A histidine lies amid the nonpolar side chains and arginines of a largely helical site on the target, a protein from Actinomycetota containing an RNA polymerase sigma factor 70 region 4 type 2 domain. The structures and binding effects described here, however plausible, were computed rather than measured.

Target sequence: MDVRADEDEFVAFVGDVEPRLRRALVALRGADRGRDAAAEALAWAWEHWAEVRRMQNPAGYLYRVGQSRSRARRIRLLPARAEAAPPDSIDLVRALRTLTERQRTAVVLVHGCGWSYDDVAEALEVSKSSVGTHVQRGLERLRDELGEEQA

Starting 92-residue minibinder: DDDDDDDIILSKLKDLFILLNQDLNKLVKARNREEFERIMREIQKLLRIFLSLKKIAKDTDNEEIKEIILEIESVLDLVKVIYNLMRRFRFR

The two are predicted to dock like this:
């Protein structure tokens, strides 16, 4: 195995995947936890590069790795300083909090981050059909909470 | 002097971080399309300033500058997510 060729391929992979993975984890877990989760996932990806390079949906898989490894290491995580836990808005943020975790994750990844249903299915460990159901139900709830034009 | 230049750059980046967080909060509270678009235009101006400062600091060894750049990028990630989500819903 050529270590330099693997390093070059991994660097290209990170350049493509890191911004997508970071944005998703920052949006769903907050800035500090999200950045840590993304870094943990990419460190894991290097350790397991032979498997990761063959995956069809590596962004979705690495999303799960980041959540799992970061959460396991931060058992005592309390609300960060005031800056890291800003006040809730009365509109979009409150509406997102009314969703189940899977609905919120599916809506944010698909419509906030532009992820494919395949990548989201991998991230949530559900079928592509289930992603569609979570998105549909999540959007319906958001419309109710945000008071669309028919308010 | 390099330390003085870093202090100036860091101060500007910290101010930018505060302004971007204020705009993010306004963005999620926008009541209509005109207000949302006005806040987005303000964020776009701040983004141009950020990119200029990031370019100036691209080879920095200063860890505080590196960290505040990452923090600003996280706020911009949230702005992009909020923008994409809010476009799906009708404003009056």
């Amino acid at each position: 195995m050529d270590v330099r060729a693997d390093e070059d391929e991994f660097v290209a992979f990170v350049g493509d995947v890191e911004p997508r993975l970071r944005r998703a984890l920052v949006a769903l877990r907050g800035a500090d936890r999200g950045r840590d989760a993304a870094a943990e996932a990419l460190a894991w990806a290097w350790e397991h590069w032979a498997e990761v390079r063959r995956m069809q949906n590596p962004a979705g898989y690495l999303y799960r790795v980041g959540q799992s490894r970061s959460r396991a290491r931060r058992i005592r995580l309390l609300p960060a300083r005031a800056e890291a836990a800003p006040p809730d808005s009365i509109d979009l943020v409150r509406a997102l909090r009314t969703l189940t975790e899977r609905q919120r994750t599916a809506v944010v990844l698909v419509h906030g981050c532009g992820w494919s249903y395949d990548d989201v299915a991998e991230a949530l460990e559900v079928s592509k059909s289930s992603v569609g159901t979570h998105v549909q139900r999540g959007l319906e709830r958001l419309r109710d909470e945000l008071g669309e034009e028919q308010a | 002097d390099d330390d003085d230049d870093d202090d100036i750059i860091l101060s500007k980046l910290k101010d930018l971080f505060i302004l971007l967080n204020q705009d993010l909060n306004k963005l999620v509270k926008a009541r209509n399309r005109e207000e949302f678009e006005r806040i987005m235009r303000e964020i776009q101006k701040l983004l141009r300033i950020f990119l200029s400062l990031k370019k100036i600091a691209k080879d920095t060894d200063n860890e505080e500058i590196k960290e505040i750049i990452l923090e600003i990028e996280s706020v911009l990630d949230l702005v992009k997510v909020i923008y994409n989500l809010m476009r799906r819903f009708r404003f009056r």

The starting binder, which was the first working design, engaged the target mainly through helix 3. Its Asp77 formed salt bridges with target Arg22 and Arg23, and its Leu78, Val81, Leu85 and Phe89 lay along a nonpolar strip, passing target His111.

## Step 1

The substitution p.Leu70Ile, compared with the working design, produced looser predicted binding and was dropped. Both side chains rested against target Arg35 from helix 3, but binder Ile82 lost contact with target Leu92. The local contacts did not explain the decline.

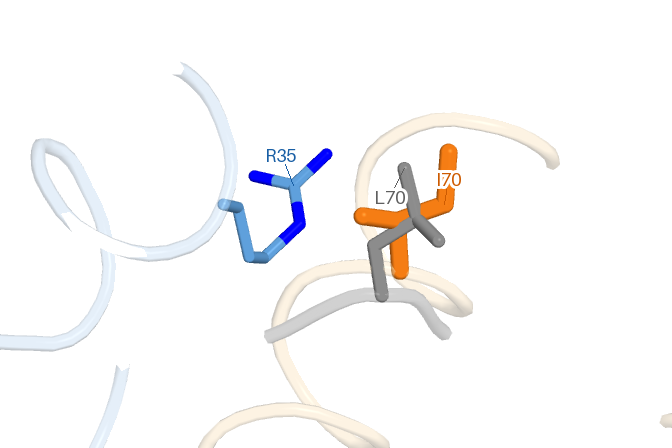
Binder p.Leu70Ile beside target Arg35, with the old side chain gray, the new one orange and target residues blue. In every panel, a dashed line is a polar contact in that particular model; the text goes by what most predictions agree on, which may be fewer bonds.

## Step 2

The substitution p.Lys29Ser strengthened the modelled interaction and was retained. At the end of helix 1, lysine had only grazed target Ser89, whereas serine also brushed Ala85, Pro86 and Ile90. Binder Leu24 and Val28 gained contacts with target Pro79 and Val93, respectively, suggesting that the helix had settled closer.

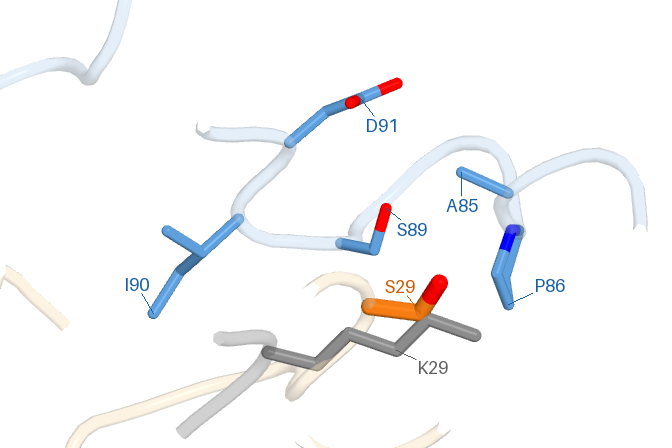
Binder p.Lys29Ser with target Ala85, Pro86, Ser89, Ile90 and Asp91.

## Step 3

With p.Leu70Ile/p.Lys80Ile, the binder was predicted to hold the target about as firmly, and neither was kept. Ile70 leaned more fully on target Arg35, and Ile80 preserved lysine's packing against target Arg23 without the neighboring like charges. Any gain may have been offset by Ile70, or by binder Val28 leaving target Val93.

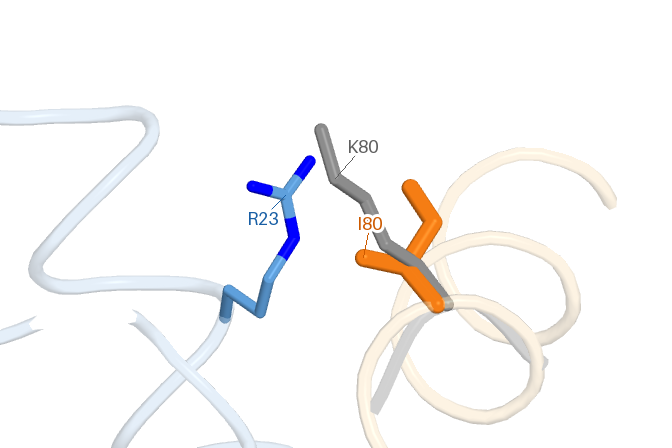
Binder p.Lys80Ile beside target Arg23.

## Step 4

In mutant p.Leu78Met/p.Val81Ala, predicted binding was greatly diminished, and the pair was discarded. Binder Leu78 had covered target Val26 and Ala27, while Val81 had met target Arg23, Ala27 and Gly112. No reliable bound structure emerged. Flexible methionine and smaller alanine may have filled this surface poorly, but their effects were not separated.

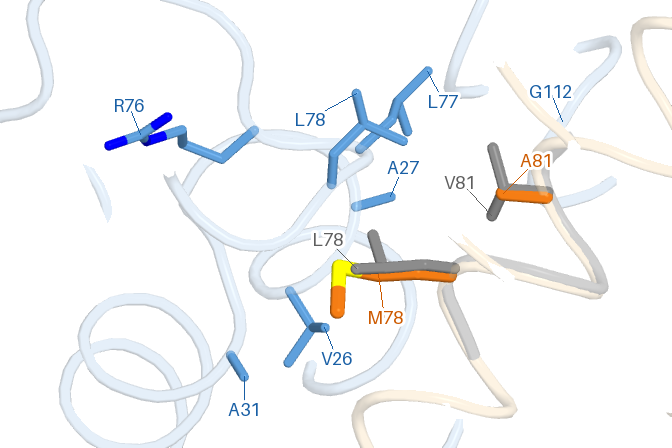
Binder p.Leu78Met/p.Val81Ala near target Val26, Ala27, Ala31 and Gly112.

## Step 5

The pair p.Asn21His/p.Leu24Arg gave looser computed binding and was set aside. In helix 1, Leu24 had rested on target Pro79 and Asn21 had skimmed it, but neither replacement made a lasting contact. Charged arginine was plausibly a poorer partner for the proline ring. Binder Leu85 also lost target Val107 and Val108.

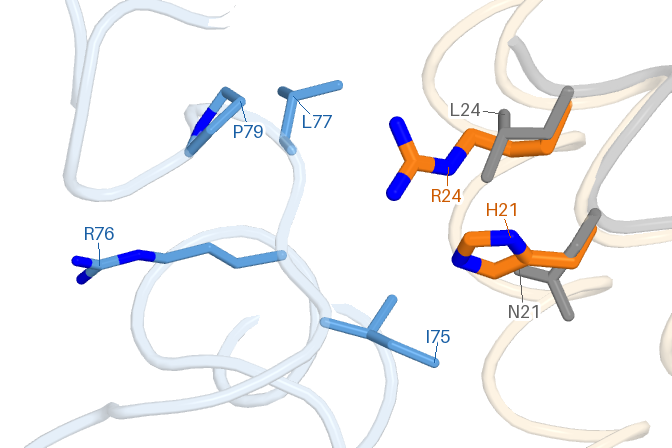
Binder p.Asn21His/p.Leu24Arg near target Ile75, Arg76, Leu77 and Pro79.

## Step 6

The pair p.Ala30Val/p.Arg88Leu strengthened the predicted interaction, and both were adopted. Binder loop position 30 kept its backbone hydrogen bond with target Ile90. In helix 3, Arg88 had hydrogen-bonded to target His111 but stood near the positively charged target Arg143. Leucine still lay against the histidine and added a backbone bond with target Gln150. Relief of repulsion may have helped, although neither substitution was tested alone.

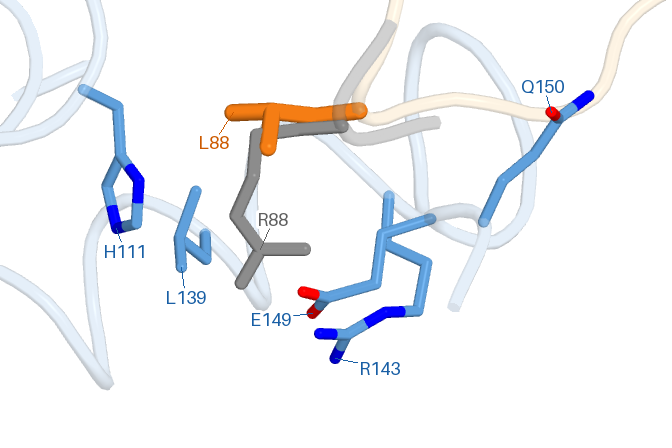
Binder p.Arg88Leu with target His111, Leu139, Arg143 and Gln150.

## Step 7

With p.Ser29Phe/p.Leu88Tyr, the modelled binder held the target less firmly, so neither was retained. Phe29 spread across target Ala82, Ala85, Pro86, Ser89 and Asp91. Tyr88 touched target His111 and Leu139, but the bond to Gln150 disappeared, as did binder Val28's backbone bond with target Leu92. The bulkier rings may have displaced their neighbors.

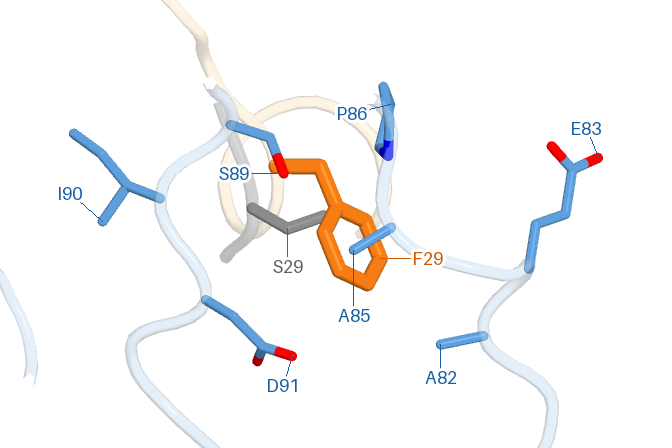
Binder p.Ser29Phe with target Ala82, Ala85, Pro86, Ser89 and Asp91.

## Step 8

In mutant p.Arg90Gln, predicted binding was preserved, and the working design stood. At the end of helix 3, arginine had made a salt bridge and a backbone hydrogen bond with target Glu148. Glutamine bonded through its backbone to target Glu149 instead, suggesting that the charge pair contributed little.

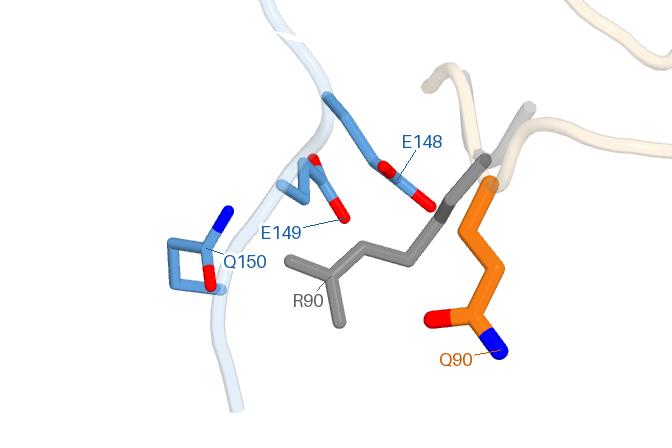
Binder p.Arg90Gln with target Glu148, Glu149 and Gln150.

## Step 9

On its own, p.Ser29Phe produced roughly equivalent computed binding and was not kept. The ring replaced serine's glancing contacts with packing on target Arg81, Ala85, Pro86 and Asp91, but binder Val28 again lost its backbone bond. The decline in step 7 therefore probably involved Tyr88.

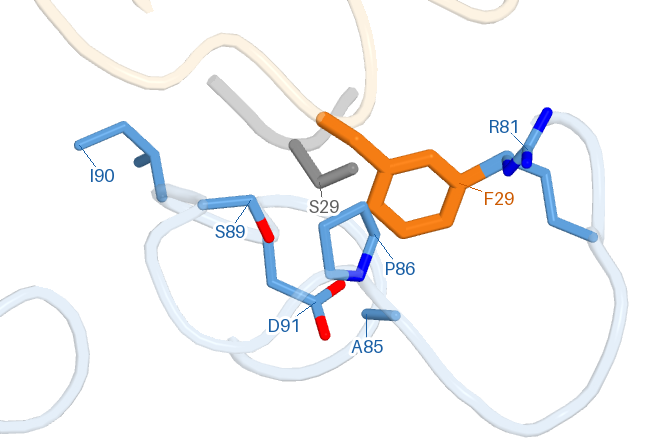
Binder p.Ser29Phe with target Arg81, Ala85, Pro86 and Asp91.

## Step 10

The pair p.Glu73Gln/p.Phe89Val strengthened the modelled interaction and was carried forward. In helix 3, Gln73 lay against target Arg22, where glutamate had found no steady partner. Val89 retained target Leu142, Arg143 and Leu146 but released Gly147 through Glu149. Binder Arg33 gained a salt bridge with target Glu149, and binder Leu88 reached target Leu139. The smaller valine may have permitted this rearrangement, but its contribution was not isolated.

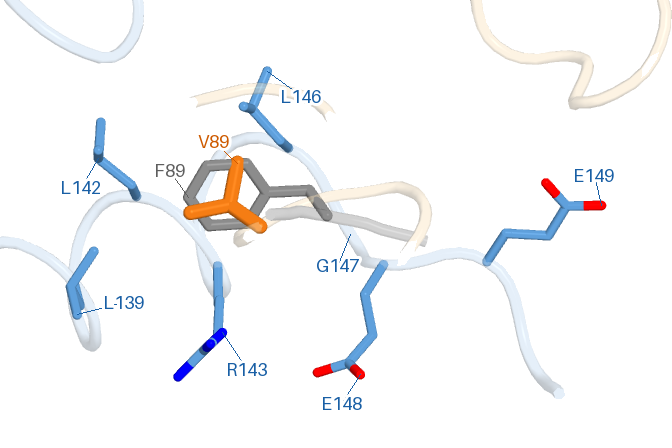
Binder p.Phe89Val with target Leu139, Leu142, Arg143, Leu146 and Glu149.

## Step 11

With p.Ser74Val/p.Leu85Ser, the binder was expected to hold the target far less firmly, and the pair was rejected. Binder Ser74 had touched target Ala31 and hydrogen-bonded to Arg35, while Leu85 had nestled among target Leu92, His111 and Gly112. The complex could not be modelled with confidence. Losing either the hydroxyl or the central nonpolar side chain could have been responsible.

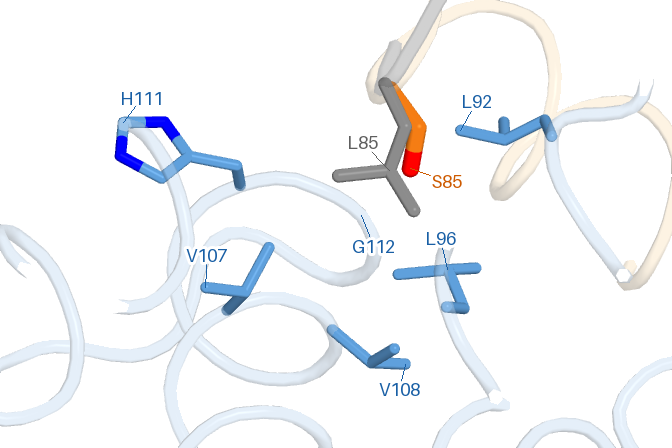
Binder p.Leu85Ser with target Leu92, Val107, Val108, His111 and Gly112.

## Step 12

In mutant p.Gln73Lys/p.Phe91Met, predicted binding was sharply diminished, and neither was kept. Lys73 lost the contact with target Arg22, perhaps through charge repulsion. In the binder's terminal loop, Phe91 had rested on target Glu149, whereas methionine lay on target Ile90. Binder Arg33 lost its salt bridge, and binder Arg90 its hydrogen bond to the backbone of target Leu146.

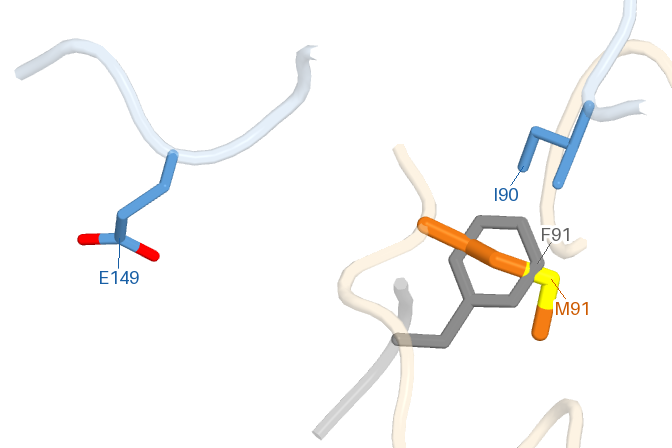
Binder p.Phe91Met with target Ile90 and Glu149.

## Step 13

The pair p.Val28Ala/p.Lys80Glu yielded about the same predicted binding and was not adopted. Ala28 kept the backbone bond with target Leu92 but no longer touched Asp91, which binder Ser29 now engaged. Glu80 lay on target Arg23 as lysine had, forming no salt bridge despite its opposite charge.

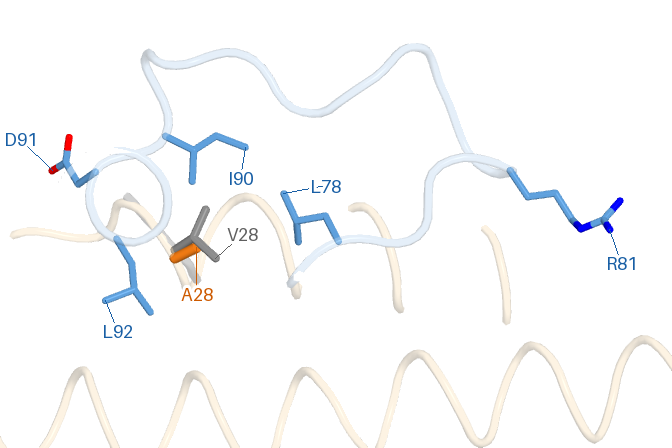
Binder p.Val28Ala with target Ile90, Asp91 and Leu92.

## Step 14

The pair p.Ser29Lys/p.Arg90Asn weakened the computed interaction and was dropped. Lys29 gained a hydrogen bond to the backbone of target Glu83 and a contact with Ala85. Asn90 merely grazed target Leu146 and Gly147, losing arginine's bonds to Leu146 and Glu149. Asparagine may have been too short, though restoring the lysine removed in step 2 could also have contributed.

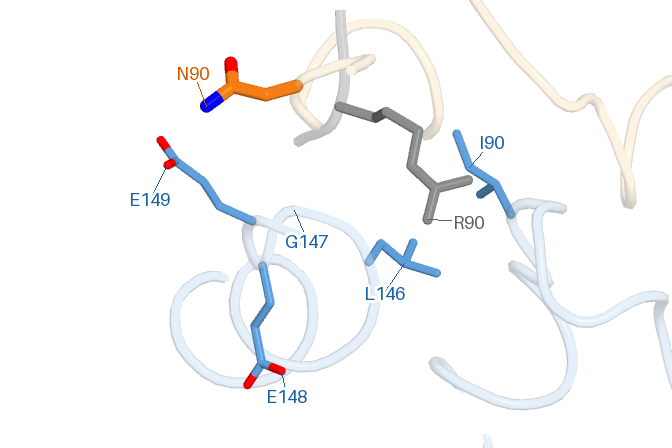
Binder p.Arg90Asn with target Leu146, Gly147, Glu148 and Glu149.

## Step 15

With p.Phe91Gln, the binder's predicted hold on the target was much weaker, and phenylalanine stayed. Glutamine found no stable partner in place of the ring's contact with target Glu149. As in step 12, binder Arg33 and Arg90 lost their bonds to target Glu149 and Leu146, respectively. This single substitution suggested that the ring supported those neighboring contacts.

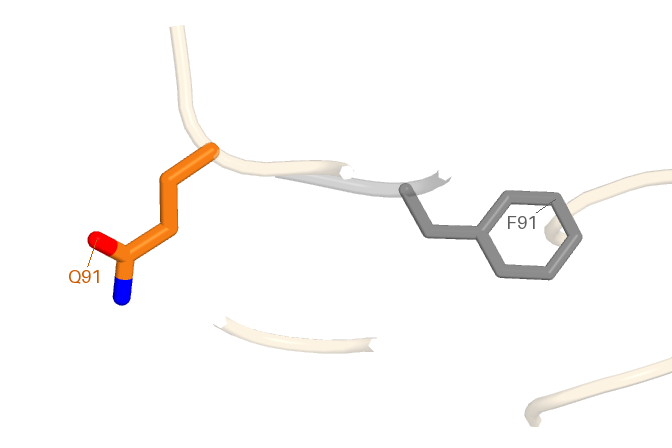
Binder p.Phe91Gln, with the old binder laid onto the new pose and no target residue close enough to draw.

## Step 16

In mutant p.Gln73Asp/p.Leu85Tyr, modelled binding fell steeply, and both were discarded. No dependable complex was obtained to show what replaced the contacts of binder Gln73 with target Arg22 or binder Leu85 with target Leu92, His111 and Gly112. Tyrosine may have been too large where serine had been too small, although both came with a second substitution.

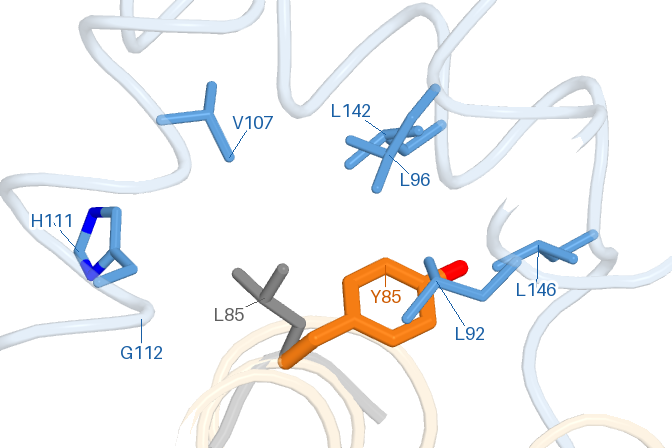
Binder p.Leu85Tyr, laid onto the earlier design's pose, with target Leu92, Val107, His111 and Gly112.

## Step 17

The substitution p.Asp5Arg produced essentially equivalent predicted binding and was not retained. Neither side chain made steady target contact from the start of helix 1, which probably explained why reversing the charge mattered little.

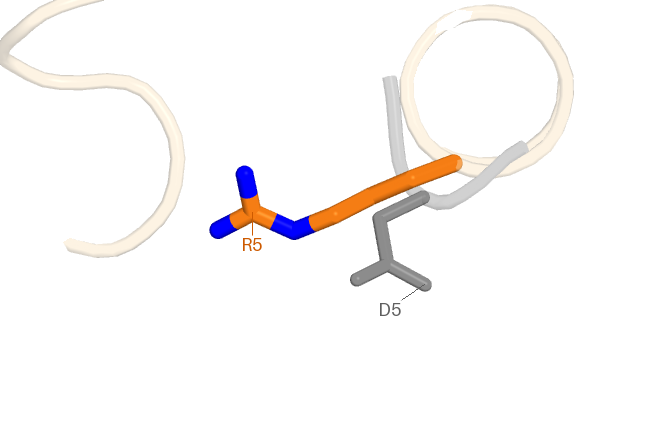
Binder p.Asp5Arg, with no target residue close enough to draw.

## The resulting design

The best design emerged from step 10 and carried p.Lys29Ser/p.Ala30Val/p.Glu73Gln/p.Arg88Leu/p.Phe89Val. It was predicted to bind far better than the start, with a confidently modelled interface.

Final sequence: DDDDDDDIILSKLKDLFILLNQDLNKLVSVRNREEFERIMREIQKLLRIFLSLKKIAKDTDNEEIKEIILEIQSVLDLVKVIYNLMRLVRFR

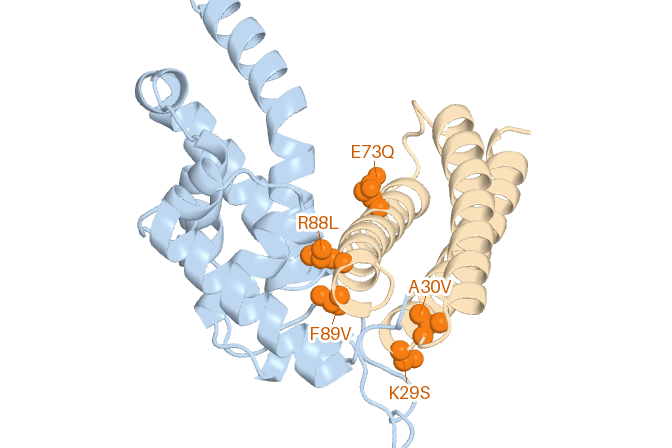
The whole final complex, with the target pale blue, the binder pale orange and side chains differing from the start shown as orange spheres.

The predictions favored a helix with moderately sized aliphatic side chains along the target's nonpolar strip. Binder Leu78 and Val81 covered target Val26, Ala27 and Gly112, binder Leu85 and Leu88 met target His111, and binder Val89 faced target Leu142 and Leu146. At the arginine-rich end, the models favored binder Gln73, Ser74 and Asp77, offering a neutral amide, a hydroxyl and an acid to target Arg22, Arg35 and the Arg22/Arg23 pair, respectively. Asp77 was never varied, and evidence for the others came from paired substitutions.

At the opposite end, the predictions favored aromatic Phe91 in the binder, supported by Arg33 and a long polar residue at position 90, against target Leu146 and Glu149. Serine was preferred to lysine at binder position 29, while positions 5 and 80 appeared tolerant. The changes to avoid, on these predictions, were replacing binder Phe91 with a flexible side chain and, less certainly, disturbing binder Leu78, Val81 or Leu85, enlarging position 88 to tyrosine, or bringing positive charge near target Arg22 or Arg143.